# Fitting a nanobody to the charged and greasy surface of ClpS

How do you bury a greasy patch when it is studded with charges? That is the problem at this site on ClpS, the ATP-dependent Clp protease adapter protein, here from Planctomycetota. Its hydrophobic F41, V43, A44, L47 and F96 share a largely helical surface with acidic D40 and E54 and basic R48 and R94, and covering a charge without giving it a partner usually costs energy.

Target sequence: MSVPQIAAPAKENEAARREKPRRAPRYRVLLHNDHVTPMDFVVAMLLRHFHKTEHEAQRLTWEAHTRKVSLIAVLPLEQAEFRVAQVHAIARPRKFPLTLTYEPEE

Starting nanobody: QVQLVESGGGLVQAGGSLRLSCAASERTSGIITMGWFRQAPGKEREFVAAILWFSGSTDYADSVKGRFTISRDNNKNTISLQMNSLKPEDTAVYYCAALDFYVPKPREEDYQHWGQGTQVTVSS

This is the structural model for those sequences.
């Protein structure tokens, strides 16, 4: 006559947990050392455009000085592009060779 | 808004010393330069000394070089001006000022935040 209704186990939920969600690509923003750009200018850029604390901005600036490069942020592409462009637009008229780059996190 | 409060002014005899302090009400991200200006009666306000907050690099007016020393306090948010070998011509209201951007040789009009001033009087 009628077939008993069997409650489905959590198999569909288990299969959904197995499926790996895609995430938006993230980009590593790198601060590169140079011997021309004043330290206080670099710190100011990190405070204003990367919202670092004073301690973190000093540490990242010193790290770039001692190790040639420091990782200052991991951001979505649009944000990495925008903030790097802001800093360069401020630095270049002042003849500062300050260089930020971004690369896929991978 | 940053509020700057000067202290340490007073009356002192020529040849004496005073130490001024300037406290910022709160350290805000972006303060890069702090300095001192002074205004004597009937004169325009003039630059005295400045310090870059993070590097500690200093600059002085020629009239005070060798006699005045600007420094940053270890307690942060405070700068000081040690004034030695004071002369009657150092008599003025001394103002603390701050700037939230890097400028190699900032002029008075570049400074964005100002204290109310403290009187320094050097008697003969």
């Amino acid at each position: 006559m009628s077939v008993p209704q069997i409650a489905a186990p959590a198999k569909e939920n288990e299969a959904a947990r197995r499926e790996k969600p895609r995430r938006a690509p993230r980009y590593r923003v790198l601060l590169h050392n140079d011997h021309v750009t004043p330290m206080d200018f670099v710190v100011a850029m990190l405070l204003r455009h990367f919202h670092k604390t004073e301690h973190e901005a000093q540490r990242l600036t010193w790290e770039a000085h001692t190790r040639k490069v420091s990782l200052i942020a991991v951001l979505p592409l649009e944000q990495a592009e925008f903030r790097v462009a802001q800093v360069h637009a401020i630095a270049r008229p002042r003849k500062f060779p300050l260089t930020l780059t971004y690369e896929p996190e991978e | 808004q940053v509020q700057l409060v000067e202290s340490g002014g007073g009356l002192v005899q020529a040849g004496g010393s005073l130490r001024l302090s300037c406290a910022a009400s709160e350290r805000t991200s972006g303060i890069i330069t702090m300095g001192w200006f002074r205004q004597a009666p009937g004169k325009e306000r003039e630059f005295v000394a400045a310090i870059l907050w993070f590097s500690g690099s200093t600059d002085y007016a020629d009239s005070v070089k060798g006699r005045f020393t600007i420094s940053r306090d270890n307690n942060k948010n405070t700068i000081s001006l040690q004034m030695n070998s004071l002369k009657p011509e150092d008599t003025a209201v001394y103002y603390c000022a701050a700037l939230d951007f890097y400028v190699p040789k900032p002029r008075e009009e570049d400074y964005q935040h100002w204290g109310q001033g403290t009187q320094v009087t050097v008697s003969s």

The structures are computed, and every verdict on binding is a prediction rather than a measurement. Numbering runs sequentially along each chain, not by an antibody scheme. All swaps are in the binder, and each step builds on the best design so far.

## Step 1

R27Y, L52Y and F54T give a variant predicted to bind far more weakly than the starting design. Originally, CDR2's L52 rests against target D40, while F54 covers target V43, E54 and Q58. CDR1's R27 only grazes target E54. The variant has no reliable pose, so blame is hard to assign, though threonine offers much less surface than the ring it replaces.

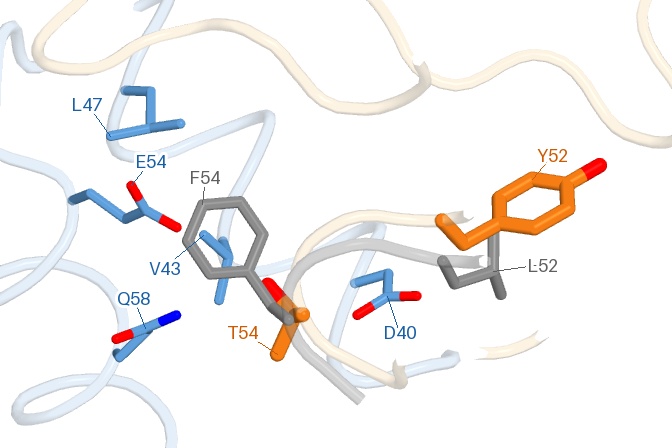
F54T and L52Y near target D40, V43, E54 and Q58, with old side chains gray, new ones orange and target residues blue. Throughout, dashed lines are the polar contacts of just the one model drawn; the text goes by what most predictions agree on, which may be fewer bonds.

## Step 2

With F54L, S55Y and D100R, the binder is expected to associate much less readily. Binder S55 normally hydrogen-bonds to target D40 through both backbone and side chain, a snug arrangement that tyrosine may not fit. In CDR3, D100R also puts a positive charge near target R48. Both explanations are guesses, since the model cannot place this variant confidently.

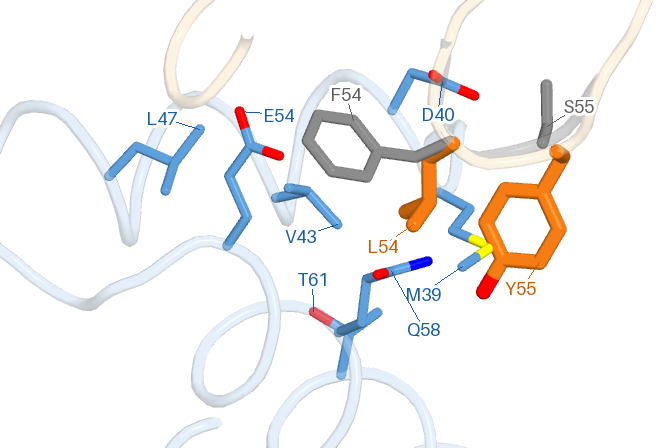
F54L and S55Y, laid onto the earlier design's pose, near target D40, V43, E54 and Q58.

## Step 3

R27Y, S55K and Y102F seem to diminish predicted affinity sharply, leaving no trustworthy pose. CDR3's Y102 lies across target P38, D40, F41 and F96, and phenylalanine preserves its ring. Lysine might look like a partner for target D40, but probably cannot copy serine's short-range hydrogen bond.

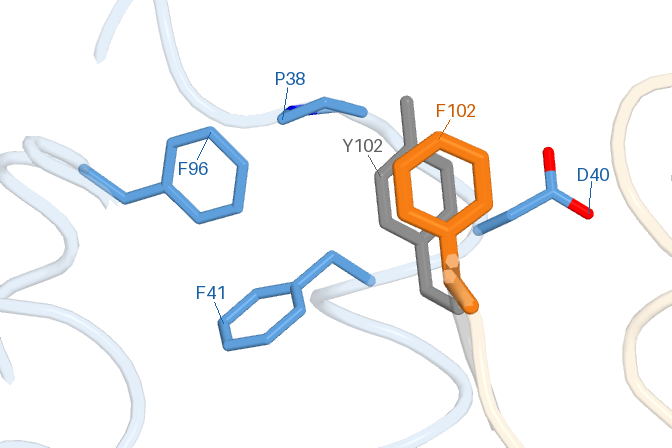
Y102F, laid onto the earlier design's pose, beside target P38, D40, F41 and F96.

## Step 4

Together, L52F, F54Y and F101D are an affinity-enhancing change in the prediction. Binder Y54 keeps the old ring's packing and adds a hydrogen bond to target E54. Binder F101 lay against target M45 and R48, whereas D101 forms a salt bridge with target R94, to which binder Y102 gains a backbone hydrogen bond. Binder F52 only brushes target D40.

Better pairing of charged groups plausibly explains the gain, though no swap is isolated. All three carry forward.

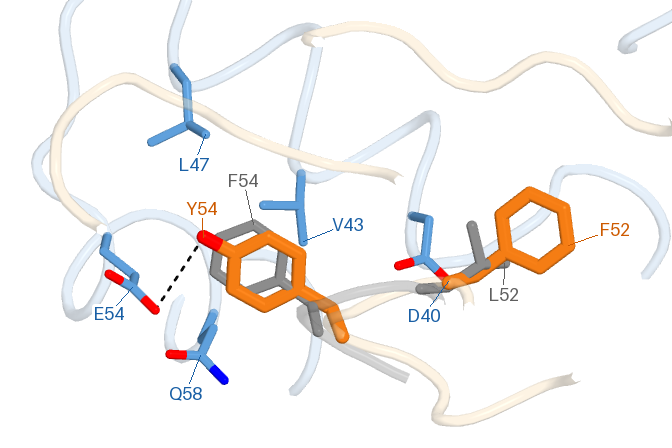
F54Y and L52F near target D40, V43, L47, E54 and Q58.

## Step 5

Set against the step 4 design, the I32G, F52R and Y54I variant binds far more weakly in the model. Glycine removes the CDR1 side chain that sits on target A44, and isoleucine replaces the ring and hydroxyl at binder 54. Lost packing is a reasonable suspicion, but there is no dependable complex to inspect.

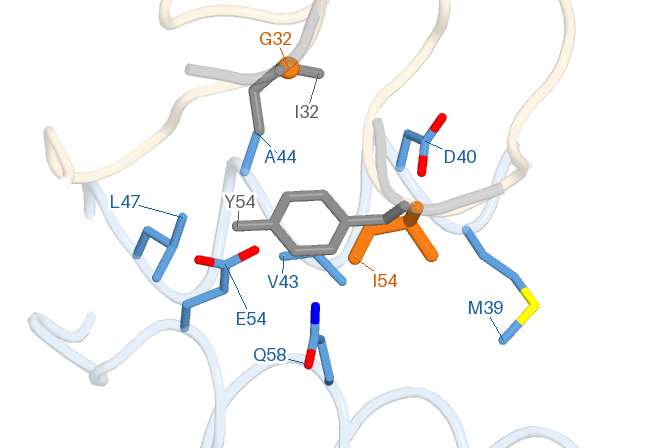
Y54I and I32G near target D40, V43, A44, E54 and Q58.

## Step 6

The variant carrying I32G, Y54F, S55G and Y102W is predicted to associate far less readily, and its placement is uncertain. Both binder rings remain aromatic, but the glycines strip away the side chains meeting target A44 and D40. They may also loosen CDR1 and CDR2.

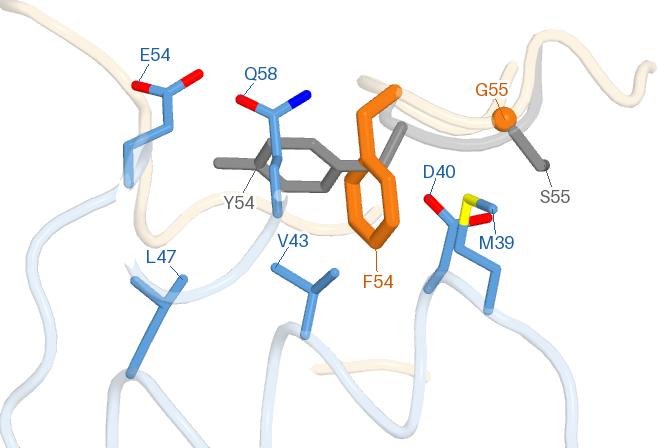
Y54F and S55G, laid onto the earlier design's pose, near target D40, V43, E54 and Q58.

## Step 7

G30Y, I32Y and Y102V appear to cut computed affinity heavily. Binder Y32 still packs on target A44, and Y30 merely skims target L47 and R48. Binder V102 keeps target P38, D40 and F41 but loses F96 and the backbone bond to R94. Although binder P104 now meets target F96, valine may be too short to serve this patch.

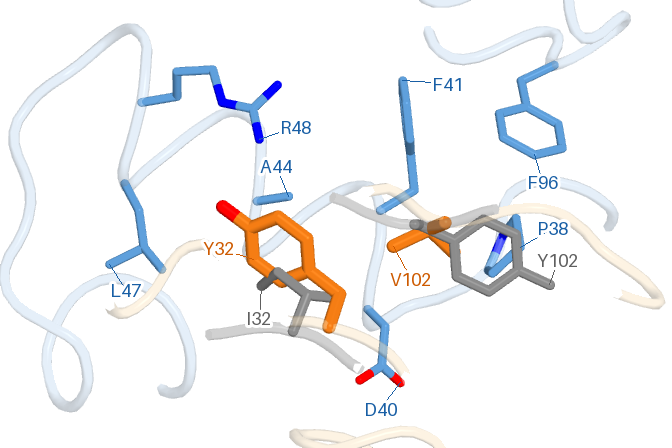
Y102V and I32Y near target P38, D40, F41, A44 and F96.

## Step 8

T33I, D100S and Y102W amount to a roughly affinity-neutral change in the model. Binder 33 has no steady target contact either way, and S100 preserves D100's backbone bond to target R48. Binder W102 extends its packing to target R94, but the backbone bond to that arginine disappears, as does binder D101's salt bridge. Gains and losses may cancel, and the step 4 design stays.

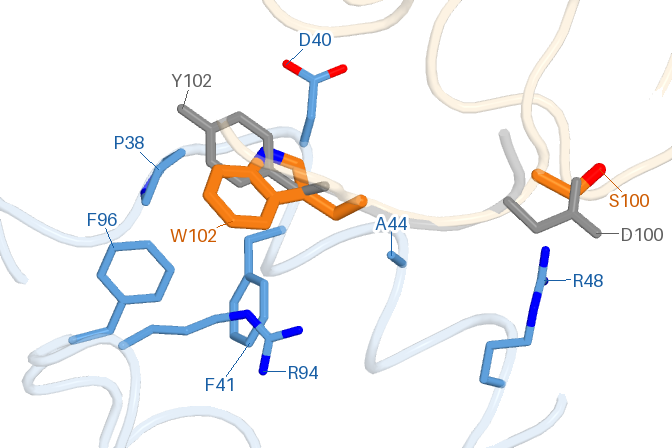
Y102W and D100S near target P38, F41, R48, R94 and F96.

## Step 9

G30A, W53L and Y54R yield far weaker predicted binding than the best design so far, with no convincing pose. Binder W53 bonds to target D40 through its backbone, so its side chain could matter by shaping CDR2. Arginine at binder 54 might pair with target E54, but is probably a poor cover for target V43.

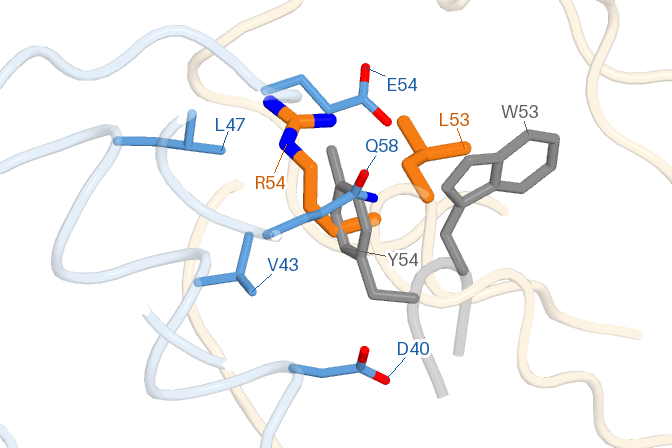
Y54R and W53L near target D40, V43, L47, E54 and Q58.

## Step 10

With Y54F, D101P and Y102F, the modelled partners associate much less readily. Binder F102 retains tyrosine's contacts. Binder F54 keeps its packing and adds target L47, but cannot hydrogen-bond to target E54. Binder P101 gives up the salt bridge to target R94 and scarcely reaches R48. The polar losses may contribute, as may proline's restriction of the CDR3 backbone.

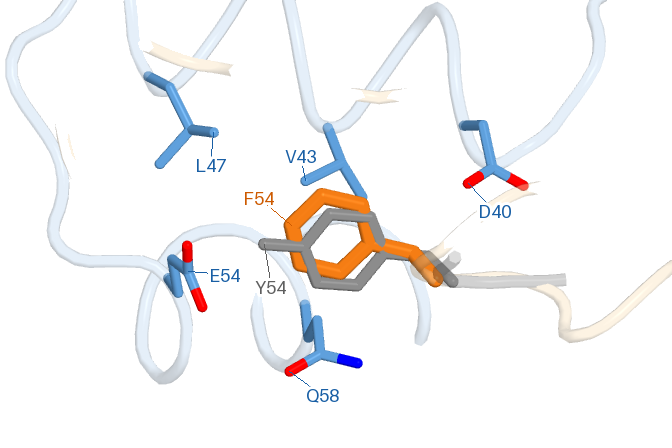
Y54F beside target D40, V43, L47, E54 and Q58.

## Step 11

F52V, Y54L, S55D and D101E seem to lower predicted affinity steeply. The model settles on no clear arrangement, but one chemical hazard stands out: S55D puts a carboxylate where serine hydrogen-bonds to target D40, inviting repulsion. CDR2 also loses two rings, and the effect of lengthening binder D101 cannot be separated out.

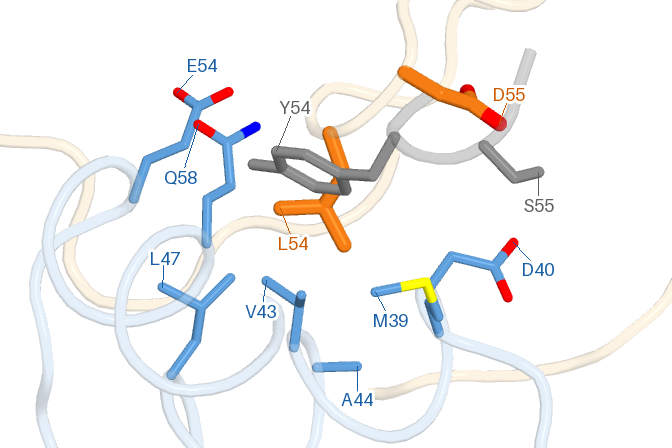
Y54L and S55D near target D40, V43, E54 and Q58.

## Step 12

G30K, Y54P, S55T and Y102R are predicted to be a strongly affinity-reducing combination, without a credible pose. Proline lacks a backbone NH, which could disrupt binder 54's backbone bond to target D40. Arginine at binder 102 brings charge to the hydrophobic patch around target F41 and F96.

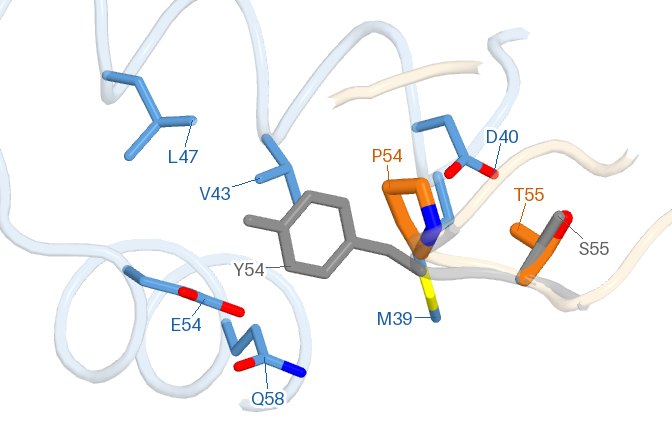
Y54P and S55T, laid onto the earlier design's pose, near target D40, V43, E54 and Q58.

## Step 13

The G30V, W53K, Y54N and S55K variant is computed to bind far more weakly than the best design so far. It rewrites binder residues 53 to 55, all of which hydrogen-bond to target D40. No pose is reliable, but adding lysines near that acid appears to be no substitute for the original loop.

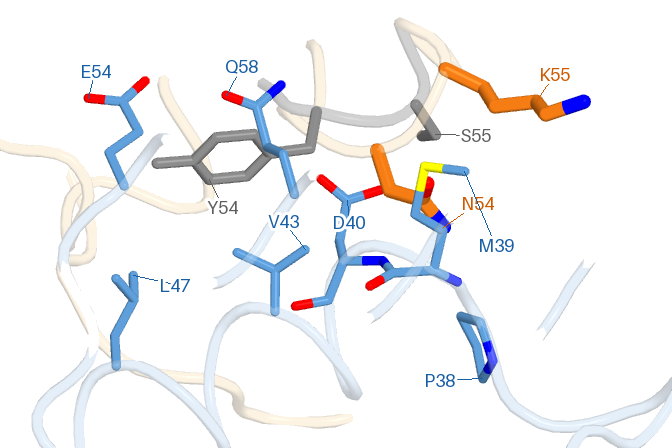
Y54N and S55K, laid onto the earlier design's pose, near target M39, D40, V43 and Q58.

## Step 14

With T28I, T33I and D100S, the binder is predicted to associate more readily, and all three swaps are kept. The contacts do not explain why. Neither isoleucine steadily touches the target, and binder S100 keeps the same backbone bond to target R48.

Binder Y54 even loses its hydrogen bond to target E54, and D101 its bridge to target R94, so neither link looks essential. Step 8 shared T33I and D100S, but the variants differ at both 28 and 102, so T28I cannot take sole credit.

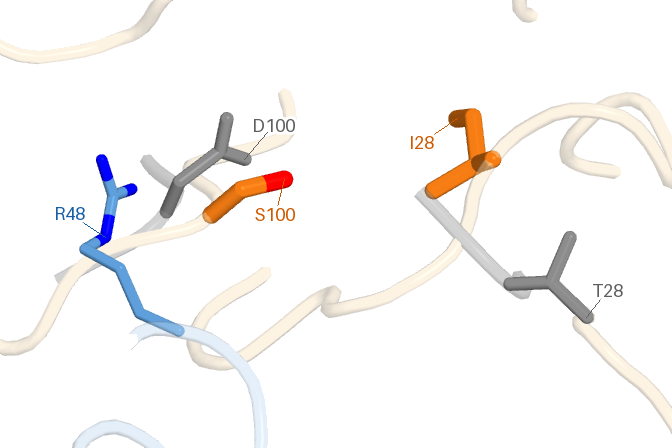
D100S and T28I, with target R48 drawn.

## Step 15

S29Y, S57R, Y102W and E108A seem to enhance predicted affinity over the step 14 design. Binder S29 hardly reached target E54, whereas Y29 packs on target L47 and E54 and hydrogen-bonds to the backbone of L47 and K52. Binder R27 gains a salt bridge with target E54, and W102 adds packing on target R94. Binder 57 and 108 make no steady contact before or after.

The broader CDR1 footprint is a plausible cause, though the swaps are not tested separately. All four carry forward.

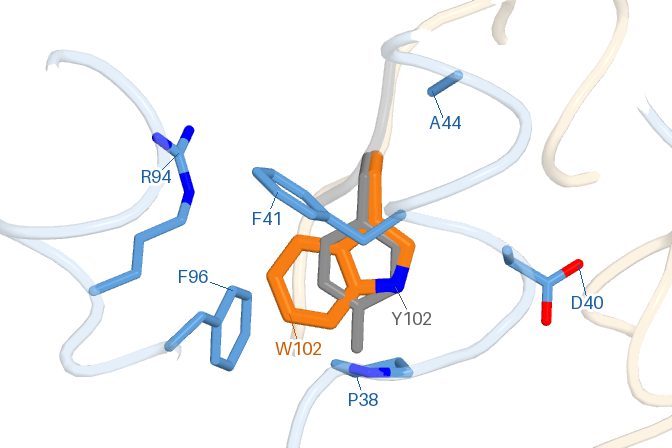
Y102W beside target P38, D40, F41, R94 and F96.

## Step 16

R27W, G30L, Y54W and D101K make a severely affinity-reducing set in the prediction. In the step 15 design, binder R27 pairs with target E54, G30 bonds to it through the backbone, and D101 pairs with target R48. The swaps remove R27's charge and reverse D101's, which probably hurts. Without a confident structure, the effect of the bulkier L30 and W54 is unclear.

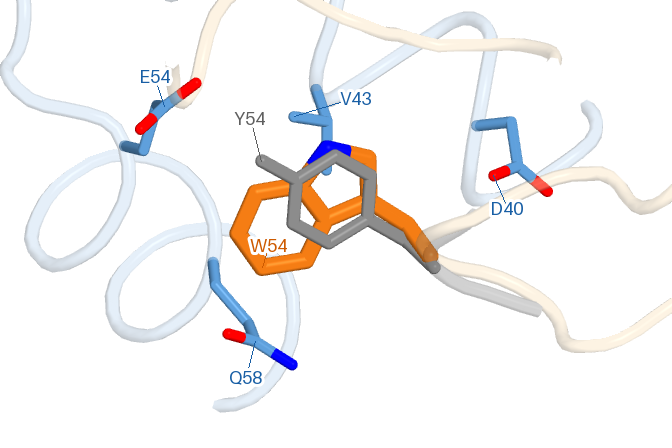
Y54W, laid onto the earlier design's pose, beside target D40, V43, E54 and Q58.

## Step 17

I28K, G30A and Y54N give a variant expected to bind far more weakly than the best design so far. Binder N54 hydrogen-bonds to target D40 and Q58 and packs on M39, but leaves V43. Binder A30 trades glycine's backbone bond to target E54 for packing on L47 and E54, while K28 makes no steady contact.

Binder I32 picks up target L47, but Y29 loses its packing and its bond to target K52. The new contacts apparently cannot make up for the lost aromatic packing.

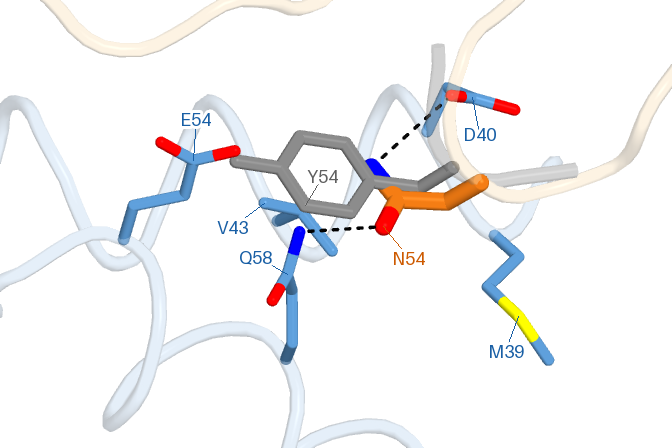
Y54N beside target M39, D40, V43, E54 and Q58.

## What the target wants

The best design overall comes from step 15 and combines the swaps of steps 4, 14 and 15. Its modelled interface is confident, and it is predicted to bind far better than the starting nanobody.

Final nanobody: QVQLVESGGGLVQAGGSLRLSCAASERIYGIIIMGWFRQAPGKEREFVAAIFWYSGRTDYADSVKGRFTISRDNNKNTISLQMNSLKPEDTAVYYCAALSDWVPKPRAEDYQHWGQGTQVTVSS

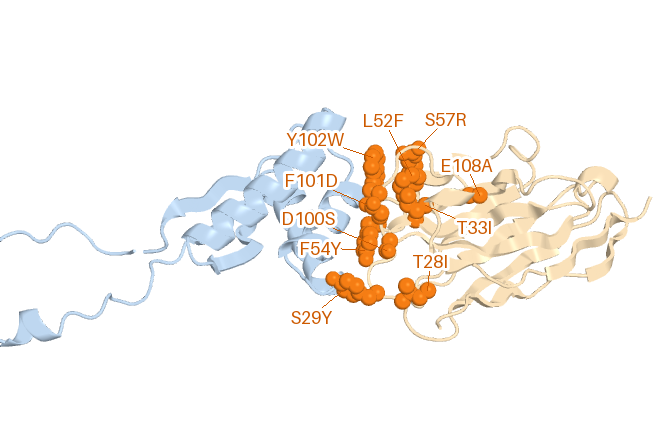
The whole final complex, with the target pale blue, the binder pale orange and side chains that differ from the start as orange spheres.

The predictions favor a CDR2 that surrounds target D40, with backbone hydrogen bonds from binder 53 to 55, a small hydroxyl side chain at 55 and F52 packed alongside. They also favor aromatic cover: binder Y54 over target V43 and Q58, Y29 against L47 and E54, and tryptophan or tyrosine at 102 across P38, F41 and F96. Binder I32 supplies a hydrophobic contact with target A44.

For the charges, the models favor binder R27 opposite target E54, with G30 contributing a backbone bond, and an acid at binder 101 within reach of target R48 or R94.

The things to avoid are non-aromatic residues at binder 54 or 102, replacements for G30, I32 or S55, and a positive charge at 101. Every variant with such a swap has much weaker predicted binding, but each also carries other swaps, so treat these as patterns rather than proven single-residue rules.